# Fitting a minibinder to a Nudix hydrolase domain

The target is a Nudix hydrolase domain-containing protein from the bacterial candidate phyla, and the binder has 65 residues. Every structure and every change in binding here comes from computation, not experiment.

Target sequence: MPYTLPPHAQRVFDGVLFNVWQWDQELYDGSHATYECATRHDSASMIAFSDPKTILLTEQEQPSREKPFLDVPGGRVDKGETAEHAARREFEEETGLRVGRMRHFQTIPLEGSTRFSISLFLGTDLTNHAEGSHTEPGEKIRLRPVPWEEAVRLSLNGALRQAWVMLAILRIEYDPETRRMLDDFLKPSGA

Starting design: DDDDDDVQLEIPIYYDDDDDLLYVVVIIRKRDDDGRIHTREIHAVFDGDGENAKIIKVSSSVSSS

Predicted starting complex, target first:
């Protein structure tokens, strides 16, 4: 986490979505003020390839009559959980598939009004999970395998919910070093 | 030995504390068979948490290499 709370910071609000922390801060003139910031759970997501030219998106519906939006499998990193474990857990829960190989792609620290990190992983070698998918009761998620070229078009049009997924897809498509890394990752495991 | 070496990507990102927005420019440069460089810029704004992309403008230009 690129922003670290002071060790003496106290959680003054324990919310459903975020926490508020406060601490006594010595200012440059030697005086003191109460500082605060909001934090929330880190998130972890997976760009998973069902074959070298197909990725799995999710489509969610909202009760508000807004259009459904597209994302990748993922969710909150639980307390005490690594981002990698969360990405795998959320992927398997939402898709009913197992991911055989994963690779960290990027972790993005966000320092806006709410502090947290977003971690993206690549995944491949997908197989069926014995127990199937286990989505939460308040979620309506459909899997949507799409050709890579469609994922690129969606990214260029801003149609994916997460900016960092959009940018990851565009980096893979348009940056030769990133493309070579992906191609190598997607090669079957050796011997 | 394909034309991937003729494509370059740059993504400058700027977070503005005043409005809590991420400003992103995706710059794609590709050299064509005539040696001209085609540049496409996509200007996007996101919420400070990196969600809800809005494409502000798309521009294109061509220059001699």
């Amino acid at each position: 986490m690129p922003y670290t709370l002071p060790p003496h910071a106290q959680r003054v609000f324990d919310g459903v979505l975020f926490n508020v922390w406060q601490w006594d801060q010595e200012l440059y003139d030697g005086s003191h003020a109460t500082y605060e910031c909001a934090t929330r759970h880190d998130s972890a997501s997976m760009i998973a390839f069902s074959d070298p030219k197909t990725i799995l998106l999710t489509e969610q519906e909202q009760p508000s009559r807004e259009k459904p939006f597209l994302d990748v499998p993922g969710g909150r990193v639980d307390k005490g959980e690594t981002a990698e474990h969360a990405a795998r857990r959320e992927f398997e829960e939402e898709t009913g598939l197992r991911v055989g190989r994963m690779r960290h792609f990027q972790t993005i620290p966000l320092e806006g009004s709410t502090r947290f990190s977003i971690s993206l992983f690549l995944g491949t070698d997908l197989t069926n999970h014995a127990e199937g998918s286990h989505t939460e009761p308040g979620e309506k998620i459909r899997l949507r395998p799409v050709p890579w070229e469609e994922a690129v078009r969606l990214s260029l049009n801003g149609a994916l919910r997460q900016a960092w997924v959009m940018l990851a897809i565009l980096r893979i498509e348009y940056d030769p070093e990133t493309r070579r890394m992906l191609d190598d990752f997607l090669k079957p495991s050796g011997a | 030995d394909d034309d991937d070496d003729d494509v370059q990507l740059e993504i400058p990102i700027y977070y503005d504390d005043d409005d809590d927005l991420l400003y992103v420019v995706v710059i794609i440069r590709k050299r064509d068979d005539d040696g001209r460089i085609h540049t496409r810029e996509i200007h996007a704004v996101f919420d400070g948490d990196g969600e809800n992309a809005k494409i502000i403008k798309v521009s294109s230009s061509v220059s001699s290499s």

The starting design lays its β-strands against the target's helical residues. Binder V7, L9, I11, I13, V24, V26 and I28 cover target W164, L167, L170, R171 and Y174, while binder I42 and F46 reach target L156, A163 and M166. The binder loop containing D49 to N52 adds salt bridges and backbone hydrogen bonds.

Each variant is built on the running best, initially the starting design, and its replacements are kept only if it does better. Replacements are always in the binder, and the partners they touch belong to the target.

## The helical face and its borders

Variant 1 changes L to V at position 9 and N to L at position 52. L9 rests on R171 and Y174, and N52 makes a backbone hydrogen bond with R161. What verdict would you give?

Prediction: Strongly unfavourable, with no reliable bound structure. Valine may fall short of its partners, or leucine may suit the polar loop poorly.

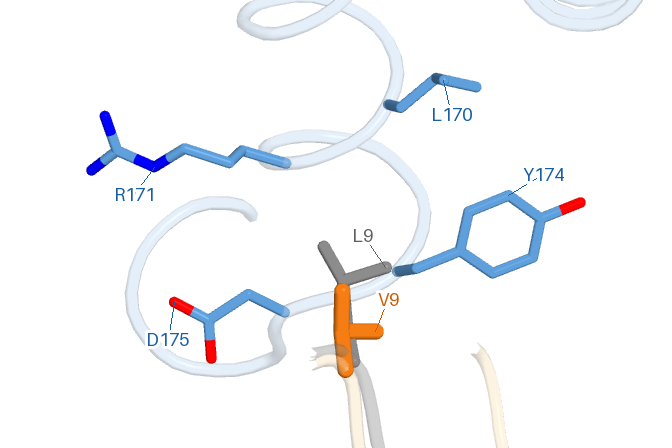
L to V at position 9 near target R171 and Y174, with the old side chain gray, the new one orange and target residues blue. Each close-up shows one of several predicted models, with close polar atoms joined by dashes; a bond that most other predictions lack is treated as absent in the text.

Variant 2 changes I to F at position 11 and R to Y at position 40. I11 lies against L167 and R171, while the binder's R40 only grazes L156. Could you say whether this is favourable?

Prediction: No, much worse, and the binder's placement becomes uncertain. A rigid ring at 11 may crowd the helix, though the tyrosine could also contribute.

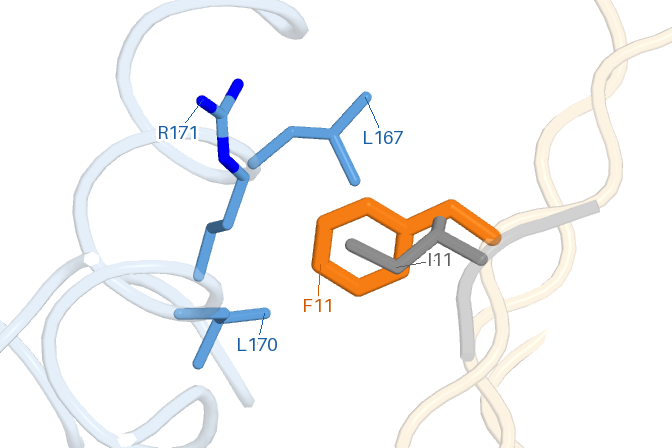
I to F at position 11, with target L167, L170 and R171.

Variant 3 changes V to S at position 7, Y to N at 15 and F to M at 46. V7 touches Y174, Y15 touches G112, and F46 covers A163 and M166. Up, down or flat?

Prediction: Far down, without a convincing complex. Giving up two rings and a nonpolar valine probably thins the packing in several places.

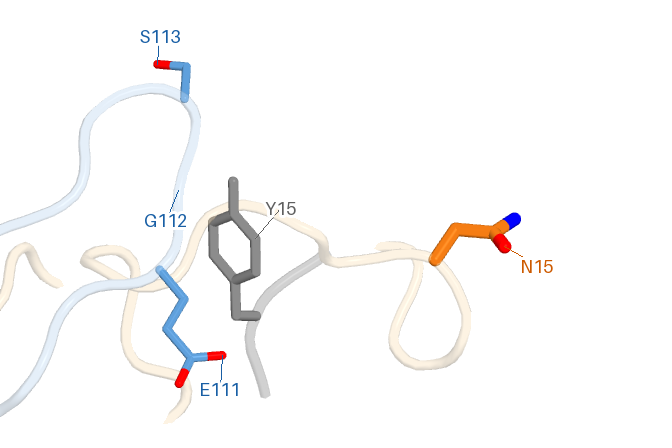
Y to N at position 15, laid onto the earlier design's pose, with target E111, G112 and S113.

## Strand 4 and the following loop

Variant 4 changes H to D at position 43, A to F at 44 and D to E at 49. H43 and A44 have no lasting partners, while D49 touches F116 and forms a salt bridge with target R40. Does this reduce affinity?

Prediction: No, affinity seems to increase, and all three replacements enter the running best. F44 packs against L156, G158 and M166. E49 keeps F116 and trades the salt bridge for a hydrogen bond to T114, while D43 makes no steady contact. Elsewhere, binder E51 packs against R161, N52 hydrogen-bonds to R65, and I55 leaves G158. The ring plausibly fills a patch alanine cannot reach, but the replacements arrive together.

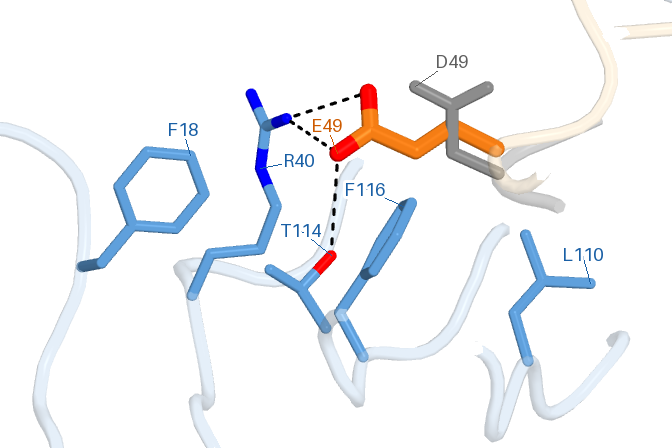
D to E at position 49, with target R40, T114 and F116.

Variant 5 changes D to N at position 1, D to K at 33 and F to A at 44. Neither aspartate steadily meets the target, and F44 covers L156, G158 and M166. Does this favour or disfavour binding?

Prediction: It strongly disfavours binding. None of the new residues holds a contact, and E49 loses its bond to T114, although I55 regains G158. The missing ring is the likeliest cause, with the altered charge another possibility.

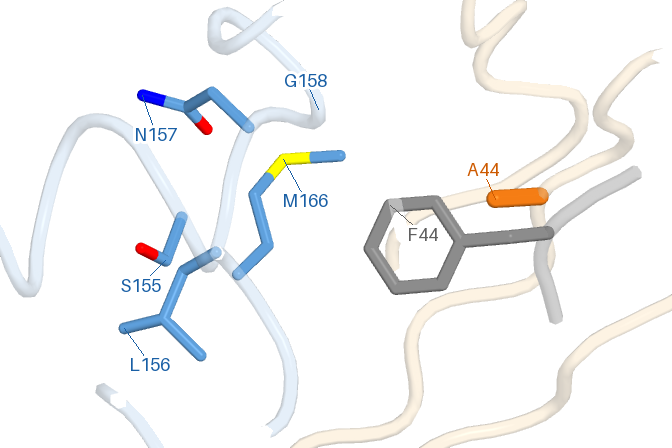
F to A at position 44, with target L156, G158 and M166.

Variant 6 changes I to V at position 11, F to A at 44 and E to D at 51. I11 now touches L167, F44 occupies the L156 patch, and E51 packs against R161 and salt-bridges to it. What is your verdict?

Prediction: Very unfavourable, with no dependable placement. All three side chains shrink, and the shared loss of F44 with variant 5 adds to the suspicion that this ring matters.

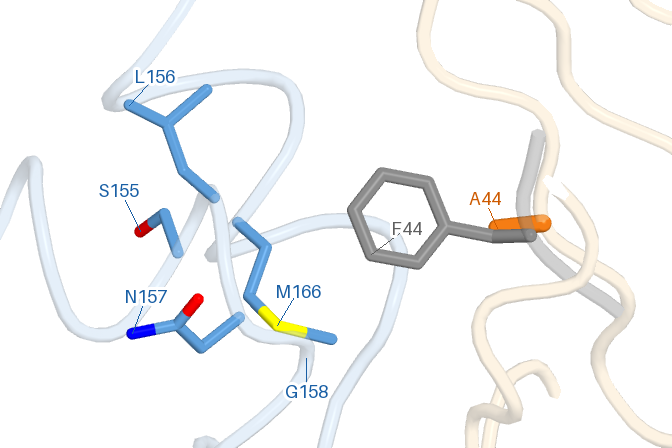
F to A at position 44, beside target S155, L156, N157, G158 and M166.

## Across the sheet

Variant 7 changes I to A at position 13, V to E at 24 and I to L at 42. The old residues touch W164, L167 and L156, respectively. Would you call this favourable?

Prediction: No, binding falls steeply and the arrangement is unresolved. Burying a carboxylate against leucine is generally costly, and alanine would leave W164 less covered.

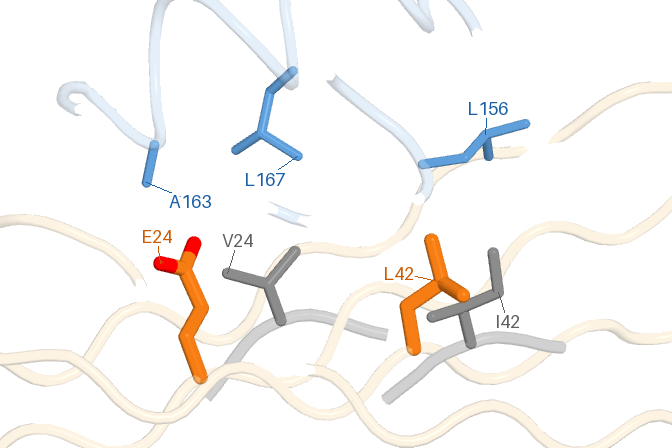
V to E at position 24 and I to L at 42, with target L156, A163 and L167.

Variant 8 changes Y to E at position 14 and K to S at 57. Neither strand residue has a regular target partner. Does binding go up, down or stay flat?

Prediction: Essentially flat, so the running best stands. The new residues also stay clear of the target, which probably explains the tolerance. F44 loses its contact with L156 at no evident cost.

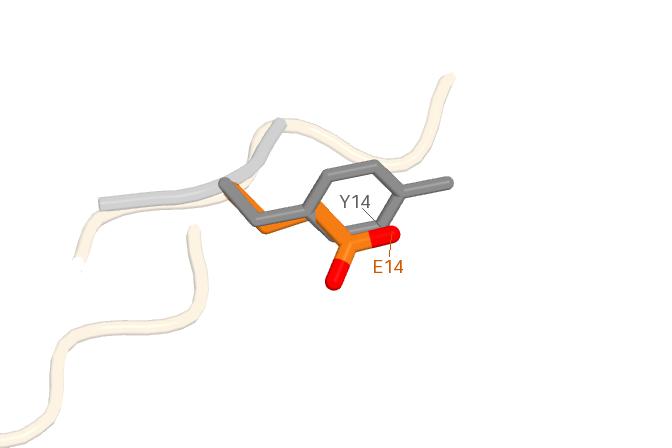
Y to E at position 14, with no target residue close enough to draw.

Variant 9 changes I to L at position 13, V to W at 26 and E to A at 51. I13 meets W164, V26 meets L170, and E51 pairs with R161. Is affinity reduced?

Prediction: Yes, it seems to drop sharply, and no trustworthy complex emerges. Tryptophan may be too bulky for valine's place, and alanine cannot form the salt bridge.

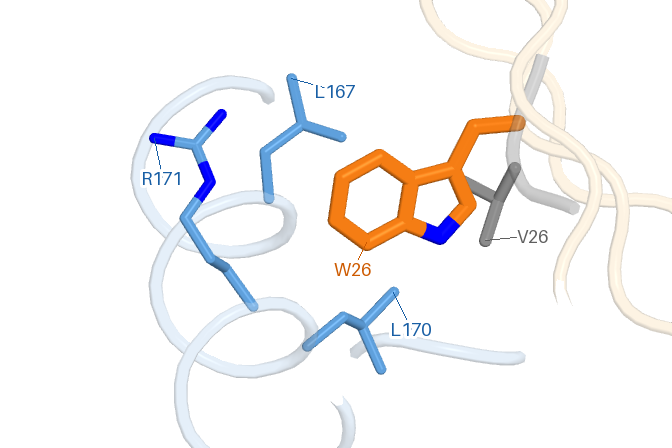
V to W at position 26, with target L167, L170 and R171.

Variant 10 changes L to I at position 9 and A to L at 53. L9 contacts R171 and Y174, and A53 sits against G158. How would you judge the effect on binding?

Prediction: It is heavily disfavoured, with the docking left in doubt. Leucine may not fit so near the target backbone at G158. Alternatively, isoleucine, branched next to the backbone like the valine in variant 1, may be the wrong shape at 9.

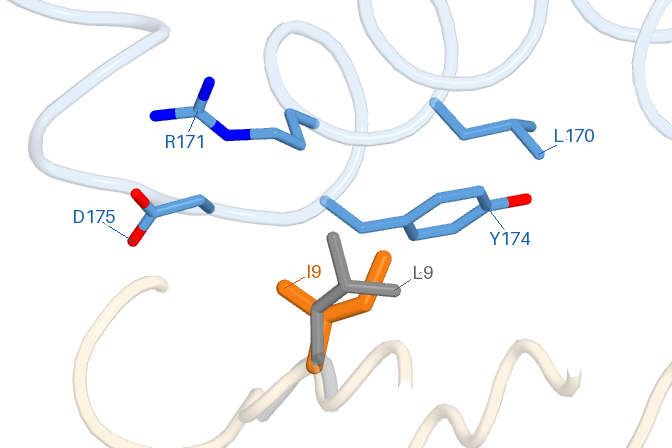
L to I at position 9, with target L170, R171, Y174 and D175.

Variant 11 changes Y to N at position 15 and F to Q at 44. Y15 lies on G112 and, in the running best, hydrogen-bonds to the S113 backbone. F44 covers L156, G158 and M166. Your verdict?

Prediction: Strongly unfavourable, and the binder finds no settled position. Polar amides probably cannot supply the broad packing surface of the two rings.

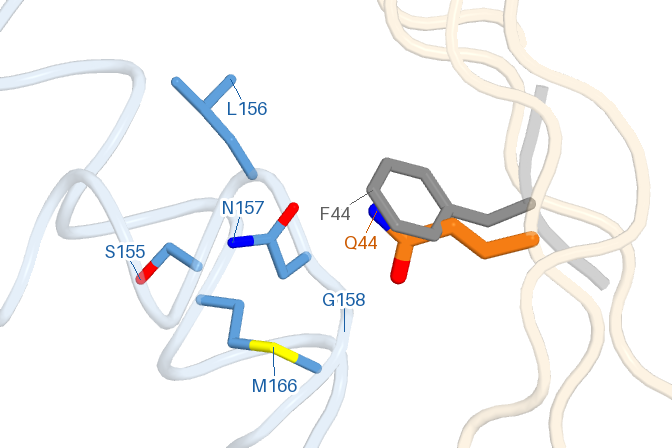
F to Q at position 44, with target L156, G158 and M166.

Variant 12 changes L to Q at position 22 and I to S at 42. L22 rests against W164, and I42 against L156. Is this a favourable change?

Prediction: No, it is far worse, with no credible bound model. Both replacements put polar groups opposite hydrophobic partners, which likely weakens the packing.

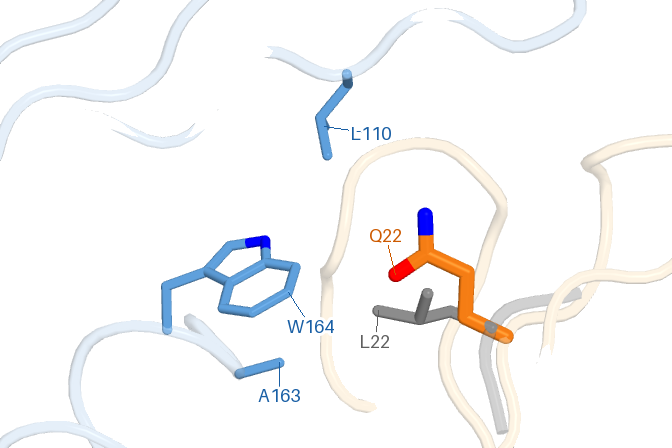
L to Q at position 22, with target L110, A163 and W164.

## The polar rim

Variant 13 changes D to N at position 4, Y to F at 15 and E to D at 51. D4 touches P176, Y15 meets G112 and bonds to S113, and E51 pairs with R161. Up, down or flat?

Prediction: Down. N4 keeps P176, and D51 keeps both its packing and its salt bridge. F15 still lies on G112 but lacks the hydroxyl to bond with S113. That is the visible loss, though it is not tested alone.

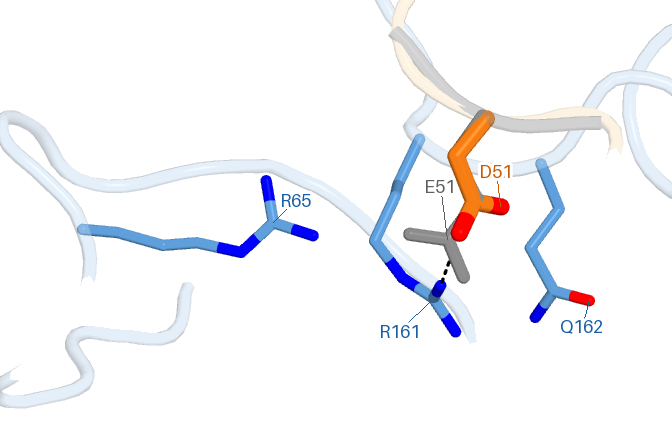
E to D at position 51, with target R65, R161 and Q162.

Variant 14 changes V to F at position 24 and E to D at 49. V24 touches L167, while E49 bonds to T114 and packs against F116. Does this lower affinity?

Prediction: Yes, affinity seems to decrease. F24 reaches A163 and W164 as well as L167, and D49 keeps F116 while exchanging T114 for the salt bridge to target R40. Wider contact need not mean a better fit, and the ring may crowd the interface.

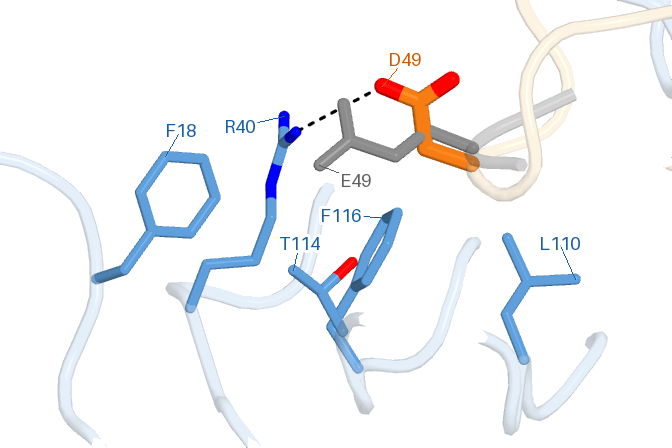
E to D at position 49, with target R40, T114 and F116.

Variant 15 changes V to A at position 7, D to P at 20 and E to K at 49. V7 meets Y174, D20 hydrogen-bonds to S113, and E49 engages T114 and F116. Is binding favoured or disfavoured?

Prediction: Greatly disfavoured, and the complex cannot be placed with confidence. Lysine may be repelled by target R40, proline removes a bonding side chain and may distort the strand, and alanine offers Y174 less surface.

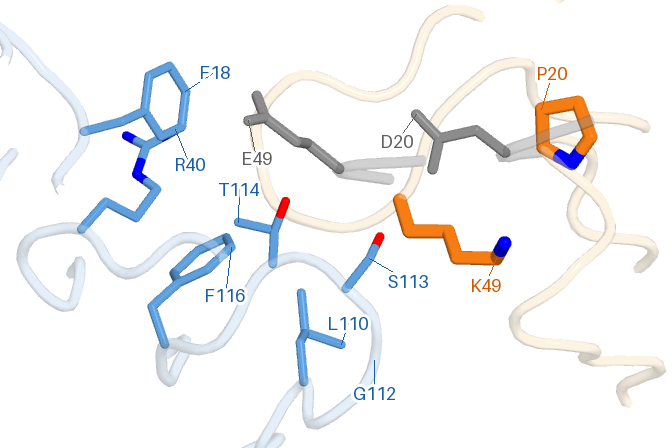
E to K at position 49 and D to P at 20, with target R40, S113, T114 and F116.

Variant 16 changes Y to S at position 15, G to Q at 50 and N to D at 52. Y15 contacts G112 and S113. G50 and N52 make backbone hydrogen bonds with A163 and R161, respectively, and N52 also bonds to R65. What verdict here?

Prediction: Very unfavourable, with the binding geometry uncertain. Glycine may permit a close backbone approach that glutamine blocks, and serine gives up the ring at 15.

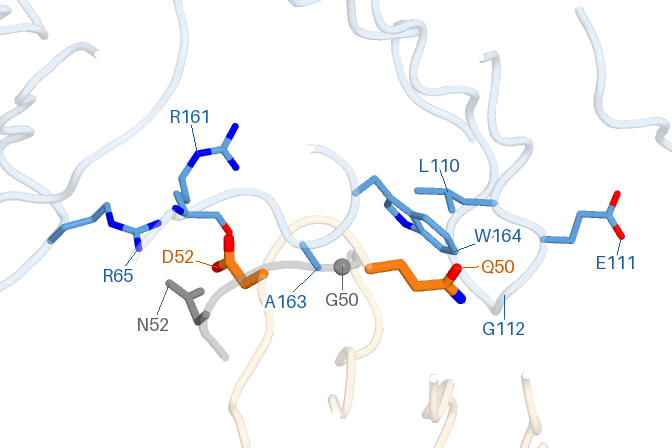
N to D at position 52 and G to Q at 50, with target R65, R161 and A163.

Variant 17 changes R to F at position 40 and E to D at 49. The binder's R40 brushes L156, and E49 contacts T114 and F116. Could this be called favourable?

Prediction: Neutral, so neither replacement is kept. F40 finds no steady partner, D49 again swaps T114 for target R40 while holding F116, and binder E51 gains a salt bridge with R65. Either acid seems acceptable at 49, which points toward F24 as the problem in variant 14, unless F40 compensates here.

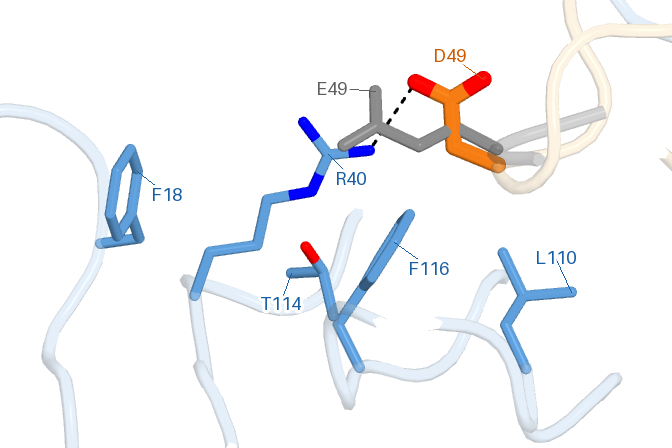
E to D at position 49, beside target F18, R40, L110, T114 and F116.

## Strands 4 and 5

Variant 18 changes E to T at position 41 and V to D at 58. Neither old residue has a lasting contact with the target. Up, down or flat?

Prediction: Up, and both replacements join the running best. Neither T41 nor D58 steadily touches the target, so the contacts do not explain the gain.

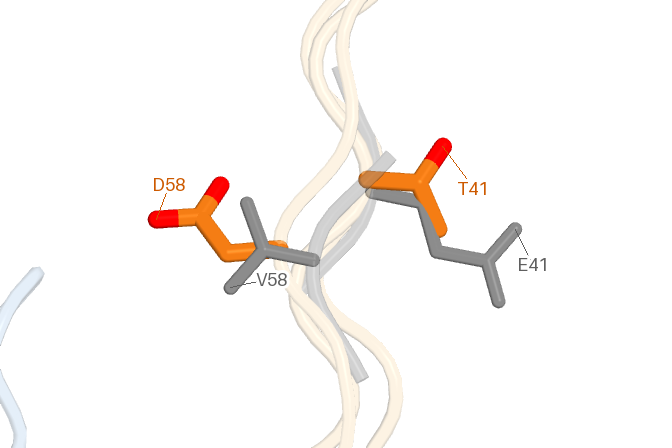
E to T at position 41 and V to D at 58, with no target residue close enough to draw.

## What this target wants

Variant 18 is the best design overall and is predicted to bind far better than the start, with a confidently modelled interface. It carries T41, D43, F44, E49 and D58.

Final design: DDDDDDVQLEIPIYYDDDDDLLYVVVIIRKRDDDGRIHTRTIDFVFDGEGENAKIIKDSSSVSSS

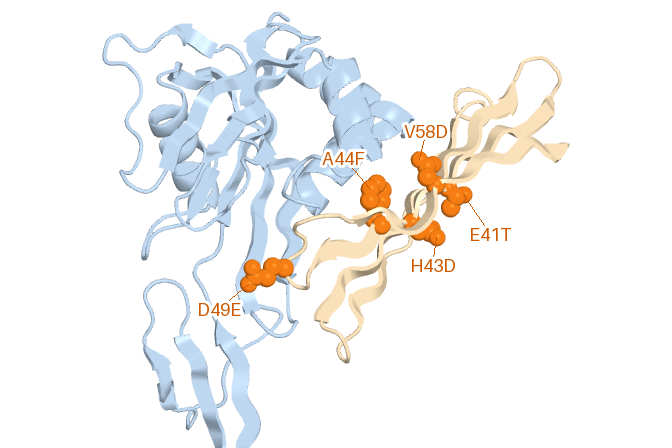
The whole final complex, with the target pale blue, the binder pale orange and side chains that differ from the start as orange spheres.

The predictions favor a closely fitted hydrophobic sheet, although grouped replacements make each position's role an inference. Medium aliphatic side chains at binder positions 7, 9, 11, 13, 22, 24, 26 and 28 cover target W164, L167, L170, R171 and Y174. Binder I42 and the phenylalanines at 44 and 46 cover the patch around target L156 and M166.

At the rim, they favor tyrosine at 15 and aspartate at 20 beside target G112 and S113, an acid at 49 near target R40, and glutamate at 51 for target R161. Binder G50, N52 and the small A53 keep that loop close to the target backbone.

They argue against putting polar or charged groups into the hydrophobic face, removing the ring at 44, adding bulk at 11, 24, 26, 50 or 53, and placing a positive charge at 49.